Mutations in a minibinder designed against an Inovirus Gp2 family protein

The target is an Inovirus Gp2 family protein from Arcobacteraceae, possibly a single domain of it.

Target sequence: MKTRRIIQRKNSNQVYVDALQEKYSKILVVRLDLSYKKPYSNDITLVEATKDLKKLLNNRRNNKTIFEHNIGYIVKKEFGFDLRIHFHVFFFFNGQEVQKGSFRADQIGKYWNEKITEDKGTYYNCNRNKYPEHGIGMLIHTDKQKREYLDNAISYLCKEEQHIKETRKERLIVRSTIPRSKSKYGRSRNNS

Starting binder sequence: MTKRERLLALLREEAREVYGSDPEIEDDEEFRVIRVTVRDAESGEIFVEFHDSLENFERMYFGE

A model of the two together, with the target as the first chain:
């Protein structure tokens, strides 16, 4: 048992980011927090909020301007003491095509507010406060330090609920997107 | 009903309500997570959600 804690096994999110880096030489990492304005934040359920998130993410299929060149995402669902729901989002864009991450975050956040939640939502553009350890911005294959910062940021956000005692039915749910055409891992090999 | 059965029932109920279809729920021992895979009936898109395994959840919330 003790050696498995020391051995660096990649978690699912690290495998996902590896898969993106296999396909794209540059990846623009964009962070965004999505939530709801008071007083609506008091009444939104996890199910209702997840339906809104689903609607937002389904726009990736339509290749709308705000999601143009999106290559993936990781979303962490979080709800606090008063059942206020937040989504911490990492959007990944093809860095060859998109370089203005803060601008893209504002486009997506406004769409969340105006079209998805019909003015009940709000957002925070994490890209304006760039701390190196947040892993935001352009990631290239050779920048091992930025990749480590990104991995740590994702891991920290995804593990936050692991320290909270579960006393209710409401649980904080970690949500990750999957790359669509992955054949590199064996899970897709048994699908016929 | 055991804690595991309650968790799985919750995940199925939520997936059906959000996505309109029945999910596939698996323990992924490689990553120590419960993976929920579900097709959105509205768009046809596949969504994947990850949750702590029951084993890891019990250790984190009831252990010290």
């Amino acid at each position: 048992m003790k050696t498995r804690r020391i051995i660096q096994r990649k978690n699912s999110n690290q495998v996902y980011v590896d898969a993106l880096q296999e396909k794209y030489s540059k990846i623009l990492v964009v962070r965004l927090d999505l939530s709801y304005k008071k007083p609506y934040s008091n009444d939104i359920t996890l199910v209702e909020a997840t339906k809104d998130l689903k609607k937002l993410l389904n726009n990736r299929r339509n290749n709308k301007t705000i999601f143009e060149h999106n290559i993936g995402y990781i979303v962490k669902k979080e709800f606090g003491f008063d059942l206020r729901i937040h989504f911490h989002v990492f959007f990944f864009f093809n860095g060859q095509e998109v370089q203005k991450g803060s601008f893209r975050a504002d486009q997506i956040g406004k769409y969340w507010n105006e079209k998805i939640t019909e003015d009940k939502g709000t957002y925070y553009n994490c890209n304006r406060n760039k701390y190196p350890e947040h892993g935001i911005g352009m990631l290239i294959h050779t920048d091992k330090q930025k990749r480590e910062y990104l991995d740590n940021a994702i891991s920290y956000l995804c593990k936050e609920e692991q320290h909270i005692k579960e006393t209710r039915k409401e649980r904080l749910i970690v949500r990750s997107t999957i790359p669509r055409s992955k054949s590199k891992y064996g899970r897709s090999r048994n699908n016929s | 009903m055991t804690k595991r059965e309650r968790l799985l029932a919750l995940l199925r109920e939520e997936a059906r309500e959000v996505y309109g279809s029945d999910p596939e729920i698996e323990d992924d021992e490689e990553f120590r997570v419960i993976r929920v895979t579900v097709r959105d009936a509205e768009s046809g898109e596949i969504f994947v959600e990850f949750h702590d395994s029951l084993e890891n959840f019990e250790r984190m919330y009831f252990g010290e």

Every structure and binding outcome described here is computed, and none is measured.

The first round combines D28Q and V48D. The binder's Asp28, in its first strand, has no steady target contact, while Val48, in its third, grazes the target's Arg175. The variant comes out far behind the starting design in the prediction. It cannot be placed reliably on the target, and either mutation could be responsible.

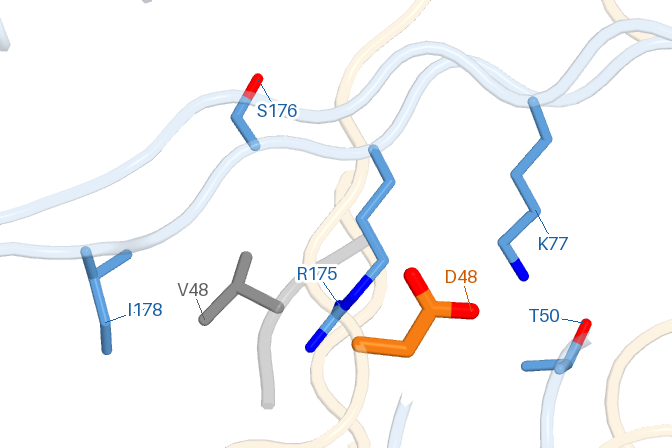
V48D laid onto the earlier pose near target Arg175 and Ser176, with the old side chain gray, the new one orange and target residues blue. Only one of the repeated predictions is pictured each time, with dashes for its possible hydrogen bonds; the text goes by what most predictions agree on, which may be fewer bonds.

Round 2 changes the same valine alone, with V48S. This is computed to be strongly unfavorable, and again no dependable pose emerges. Since valine's contact is so light, its value may lie in supporting the strand, which a branched, nonpolar side chain does better than serine or aspartate.

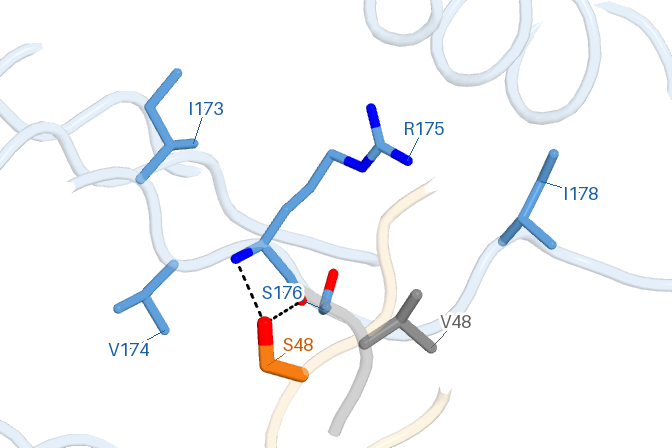
V48S beside target Ile173, Val174 and Arg175.

Round 3 tests F50N on the same strand, where Phe50 brushes the target's Ser12, Ile173 and Arg175. The mutation comes out behind in the prediction. Asn50 hydrogen-bonds to Ser12 and pairs its backbone with Ile173, but the pose shifts and brings the binder's Arg35 near Arg175. Repulsion between these arginines may offset the new bonds.

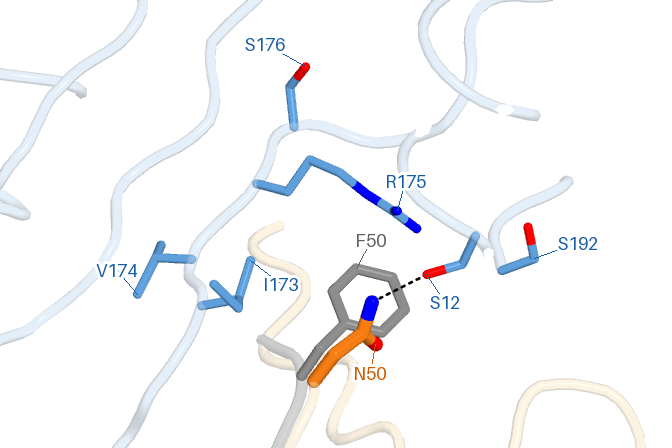
F50N with target Ser12, Ile173 and Arg175.

In round 4, R32Q and H51M replace residues of the binder's second and third strands, neither in steady contact with the target. The pair is computed to be highly unfavorable. No reliable pose results, which the contacts do not explain.

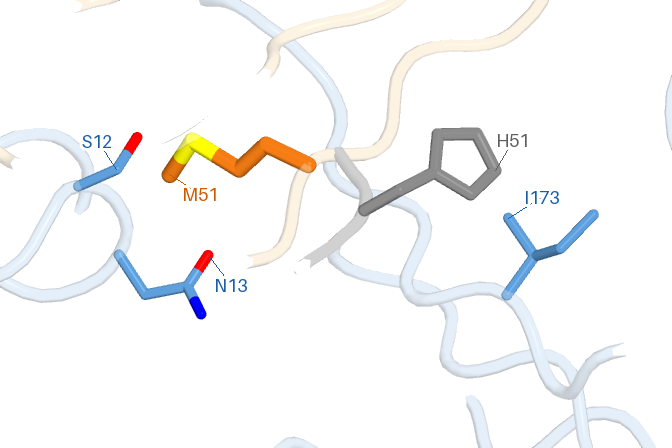
H51M laid onto the earlier pose near target Ser12, Asn13 and Ile173.

Round 5 returns to the lightly engaged Phe50 with F50V. The prediction is about level with the starting design, which remains the incumbent. Val50 makes the backbone hydrogen bond to the target's Ile173, so the aromatic ring appears dispensable and that bond alone brings no evident gain.

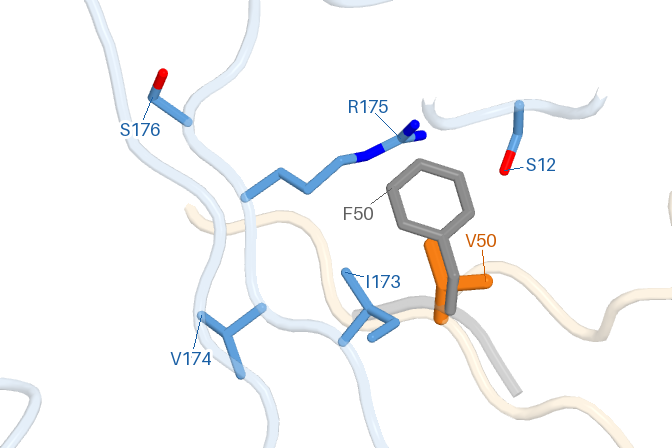
F50V beside target Ser12, Ile173 and Arg175.

Round 6 pairs F50E with D52R, which replaces a loop aspartate that grazes the target's Arg171. This variant comes out ahead in the prediction and becomes the incumbent. Glu50 bonds to Ser12 and the Ile173 backbone and forms a salt bridge with Arg175, while Arg52 has no steady partner. The pose shifts, settling the binder's Val48 against Arg175 and again drawing its Arg35 close. Unlike asparagine, glutamate could compensate for that crowding of positive charge, although the credit cannot be divided between the mutations.

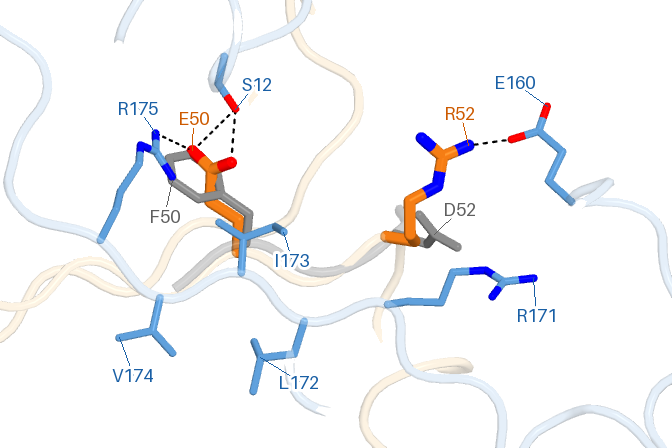
F50E and D52R with target Ser12, Arg171, Ile173 and Arg175.

Round 7 introduces I46A and F47K in the third strand. Ile46 rests on the target's Thr177, and Phe47 lies against Lys54, Leu57 and Asn58. The prediction puts the variant far behind the incumbent, with no trustworthy pose. Both mutations remove hydrophobic packing, and a lysine would face an already basic helix, so either could contribute.

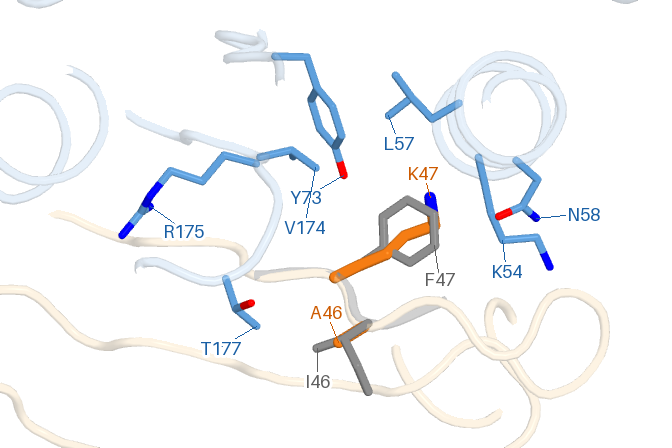
I46A and F47K laid onto the earlier pose near target Lys54, Leu57, Asn58 and Thr177.

E14Y, in round 8, alters a glutamate in the binder's first helix that only skims the target's Leu46 and Val47. It is computed to be favorable and is carried forward. Tyr14 packs against both residues and hydrogen-bonds to Thr50 and Lys77, while the binder's Phe57 and Tyr61 also close on Leu46. Tyrosine probably suits the site because its ring covers a nonpolar patch and its hydroxyl reaches the polar rim.

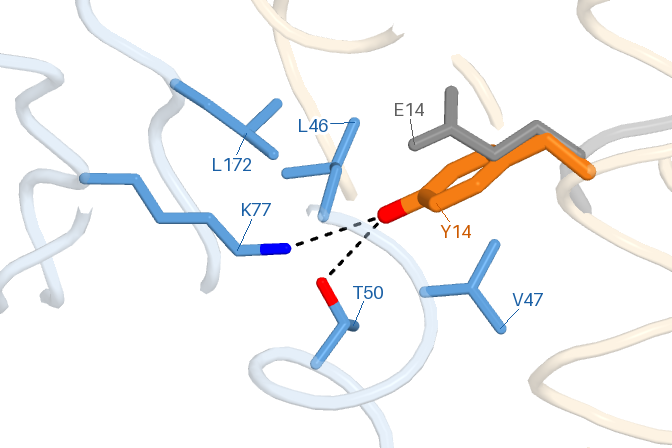
E14Y among target Leu46, Val47, Thr50 and Lys77.

Round 9 applies E30F to a loop residue in faint contact with the target's Arg9. The predicted standing is essentially unchanged, and the mutation is not kept. Phe30 packs on Arg9 and makes a backbone hydrogen bond to it, but the binder's Arg32 and Arg59 approach target arginines, perhaps cancelling the benefit.

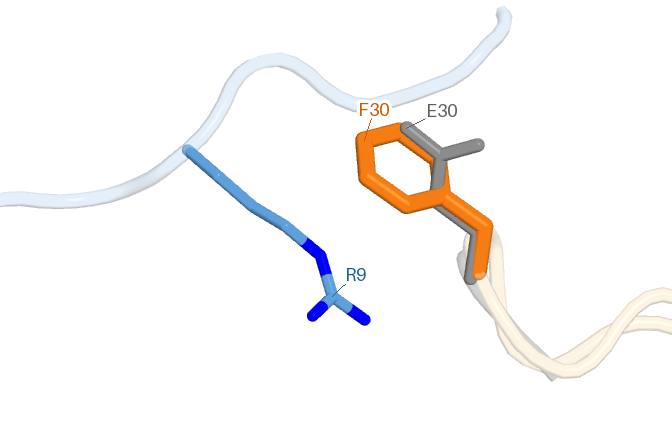
E30F beside target Arg9.

Round 10 tests R52W. In the incumbent, Arg52 now forms a salt bridge with the target's Glu170 and lies near Arg168. Tryptophan comes out far behind in the prediction, without a credible pose. Its rigid bulk may fit this charged loop poorly; the lost bridge is an incomplete explanation, since designs with Asp52 docked without it.

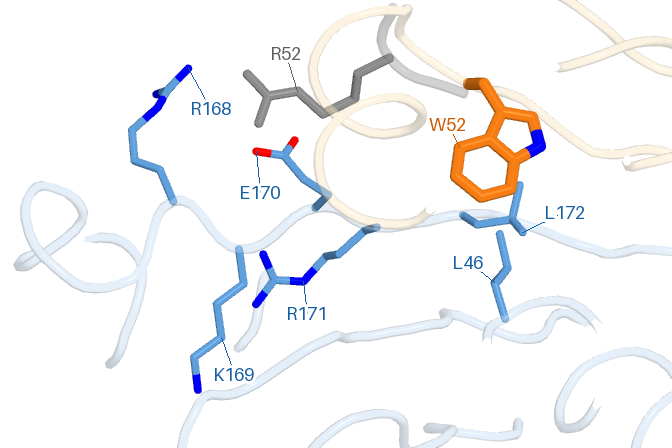
R52W laid onto the earlier pose near target Arg168, Glu170 and Arg171.

In round 11, F57M changes a second-helix residue that leans on the target's Leu46. The prediction shows no clear difference, so the incumbent stands. Met57 has no steady contact and the binder's Tyr14 loses its hold on Leu46 and Thr50, but a new salt bridge from its Glu17 to the target's Lys51 may compensate.

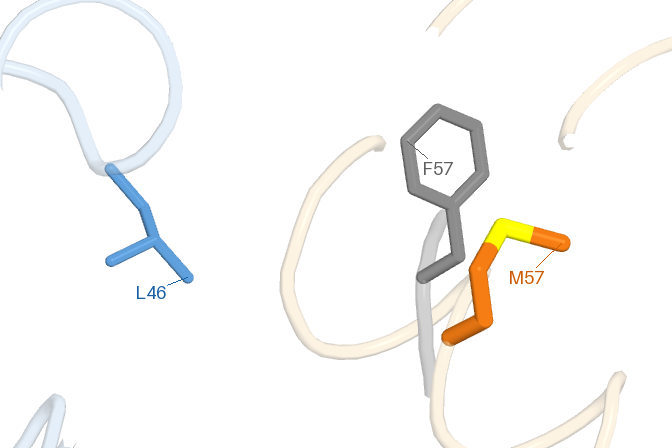
F57M beside target Leu46.

Round 12 combines A15F, at a first-helix position with no steady contact, and G63R, at a glycine near the binder's end that brushes the target's Phe79 and Arg84. The pair is computed to be neutral and is dropped. Phe15 finds no partner. Arg63 packs on Asp43 and Phe79 and bonds to the backbone of Asn42 and Ile44, but contacts from a presumably mobile tail may be worth little.

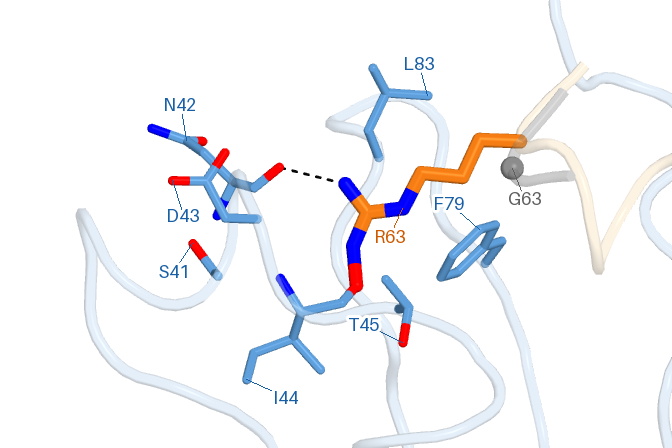
G63R with target Asn42, Asp43, Ile44 and Phe79.

R59Y, in round 13, replaces a second-helix arginine with no lasting target contact. The variant draws level in the prediction and is not adopted. Tyr59 is equally unengaged, suggesting a position peripheral to the interface.

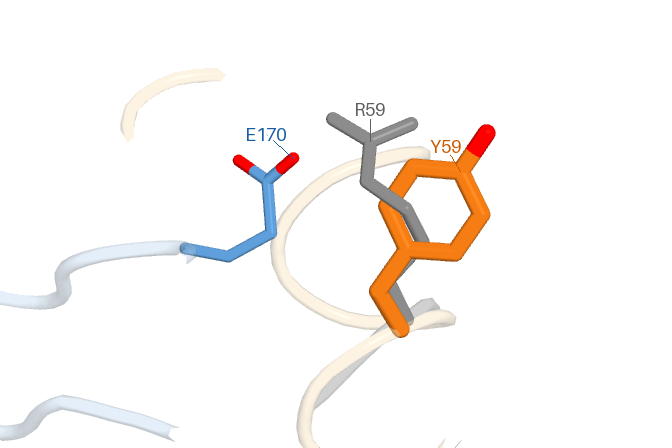
R59Y near target Glu170.

Round 14 reverses a charge with E50R, at the glutamate bonded to the target's Ser12, Ile173 and Arg175. The reversal is computed to be unfavorable. Arg50 keeps the hydrogen bonds and reaches Glu161, but it sets a positive charge beside Arg175, and the binder's Phe31 loses contact with the target's Val15. Repulsion is the likely cost.

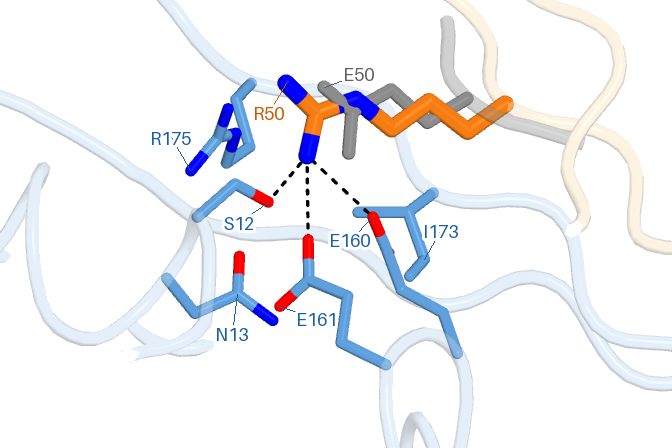
E50R with target Ser12, Glu161, Ile173 and Arg175.

Round 15 brings together E45I and F57P. The binder's Glu45 forms a salt bridge with the target's Arg61, and its Phe57 touches Leu46. The result falls far behind in the prediction. In a shifted pose, Ile45 packs on Asn58 and Arg61 without the bridge, Pro57 has no steady contact, and the binder's Met60 leaves Leu46 and Lys77. Proline may distort the second helix, though the lost charge could also matter.

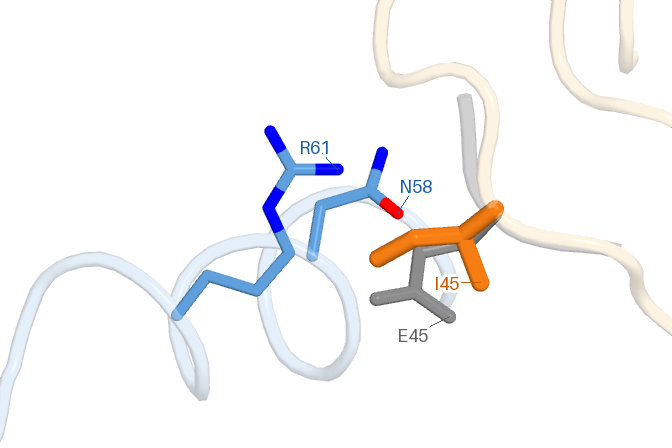
E45I beside target Asn58 and Arg61.

In round 16, M60A shortens the second-helix methionine that lies against the target's Leu46, Lys77 and Phe79. The computed effect is negligible, and Met60 stays. Ala60 touches Phe79 and Glu170 while the binder's Tyr61 gains contact with Val47, so the helix seems able to accommodate the loss.

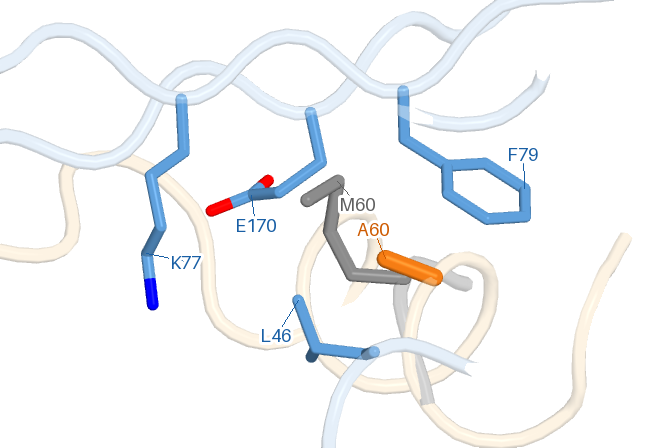
M60A among target Leu46, Lys77, Phe79 and Glu170.

Round 17 makes two conservative mutations, E50D at the partner of the target's Ser12, Ile173 and Arg175, and R59K at the unengaged helix position. The prediction scarcely moves, leaving the incumbent in place. Lys59 makes no steady contact, and Asp50 retains only the bond to Ser12. A negative charge near Arg175 may therefore suffice without a direct salt bridge.

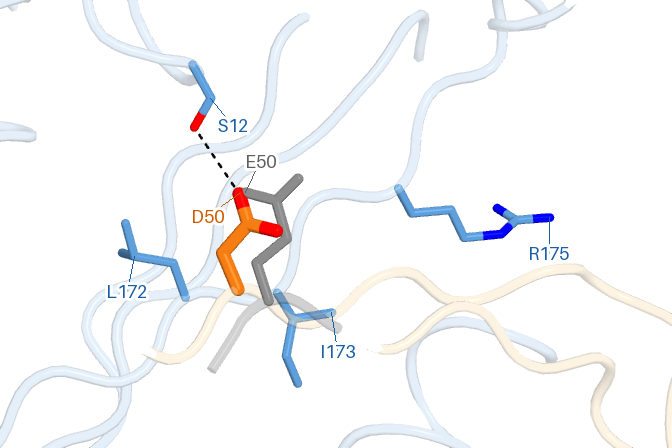
E50D with target Ser12, Ile173 and Arg175.

Round 18 tests F31M with E45K. The binder's loop residue Phe31 packs on the target's Asn11, Ser12 and Val15, and Glu45 pairs with Arg61. Together the mutations are computed to be severely unfavorable. The pose shifts and neither new residue holds a steady contact. Losing the ring and placing lysine opposite Arg61 are both plausible causes.

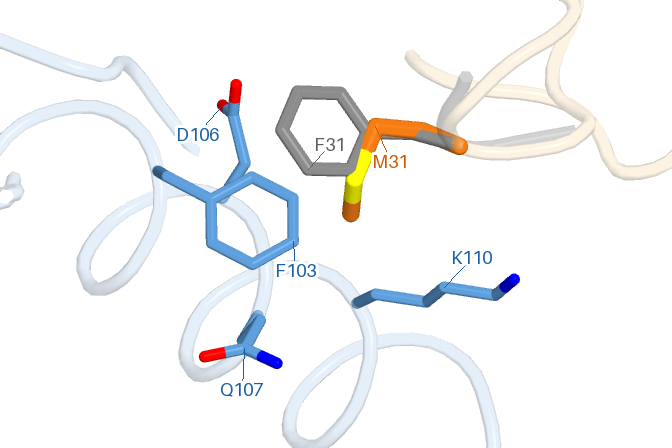
F31M with the old binder laid onto the new pose, near target Phe103, Asp106, Gln107 and Lys110.

The best design overall is the incumbent from round 8, carrying E14Y, F50E and D52R. It comes out far ahead of the start in the prediction, with a confidently modelled interface.

Final binder sequence: MTKRERLLALLREYAREVYGSDPEIEDDEEFRVIRVTVRDAESGEIFVEEHRSLENFERMYFGE

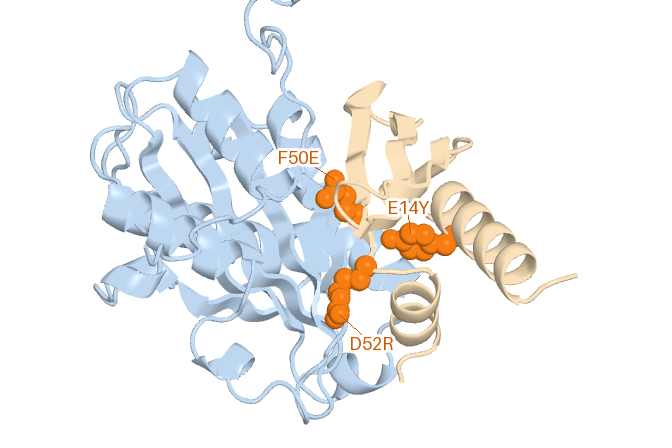
The final complex, with the target pale blue, the binder pale orange and side chains that differ from the start as orange spheres.

Against this target, the predictions favor a binder strand that pairs with the backbone of Ile173 and Arg175, with valine at binder position 48 and an acidic residue at 50. They favor tyrosine at 14, whose ring covers the target's Leu46 and Val47 while its hydroxyl meets Thr50 and Lys77. The modelled interface also uses binder acids against basic target residues: Asp40 and Glu42 with Lys54, Glu45 with Arg61, and Glu49 with Lys77. The binder's Arg52 answers the target's Glu170. Its hydrophobic Phe31, Ile46 and Phe47 appear worth keeping, although each was changed only alongside another residue.

The predictions disfavor small polar residues at binder position 48, asparagine or arginine at 50, and tryptophan at 52. Paired mutations also suggest caution about proline in the second helix and lysine at 45 or 47, facing the target's basic helix. Positions 30, 59, 60 and 63 tolerate the changes tried, but new contacts at these margins bring no computed gain.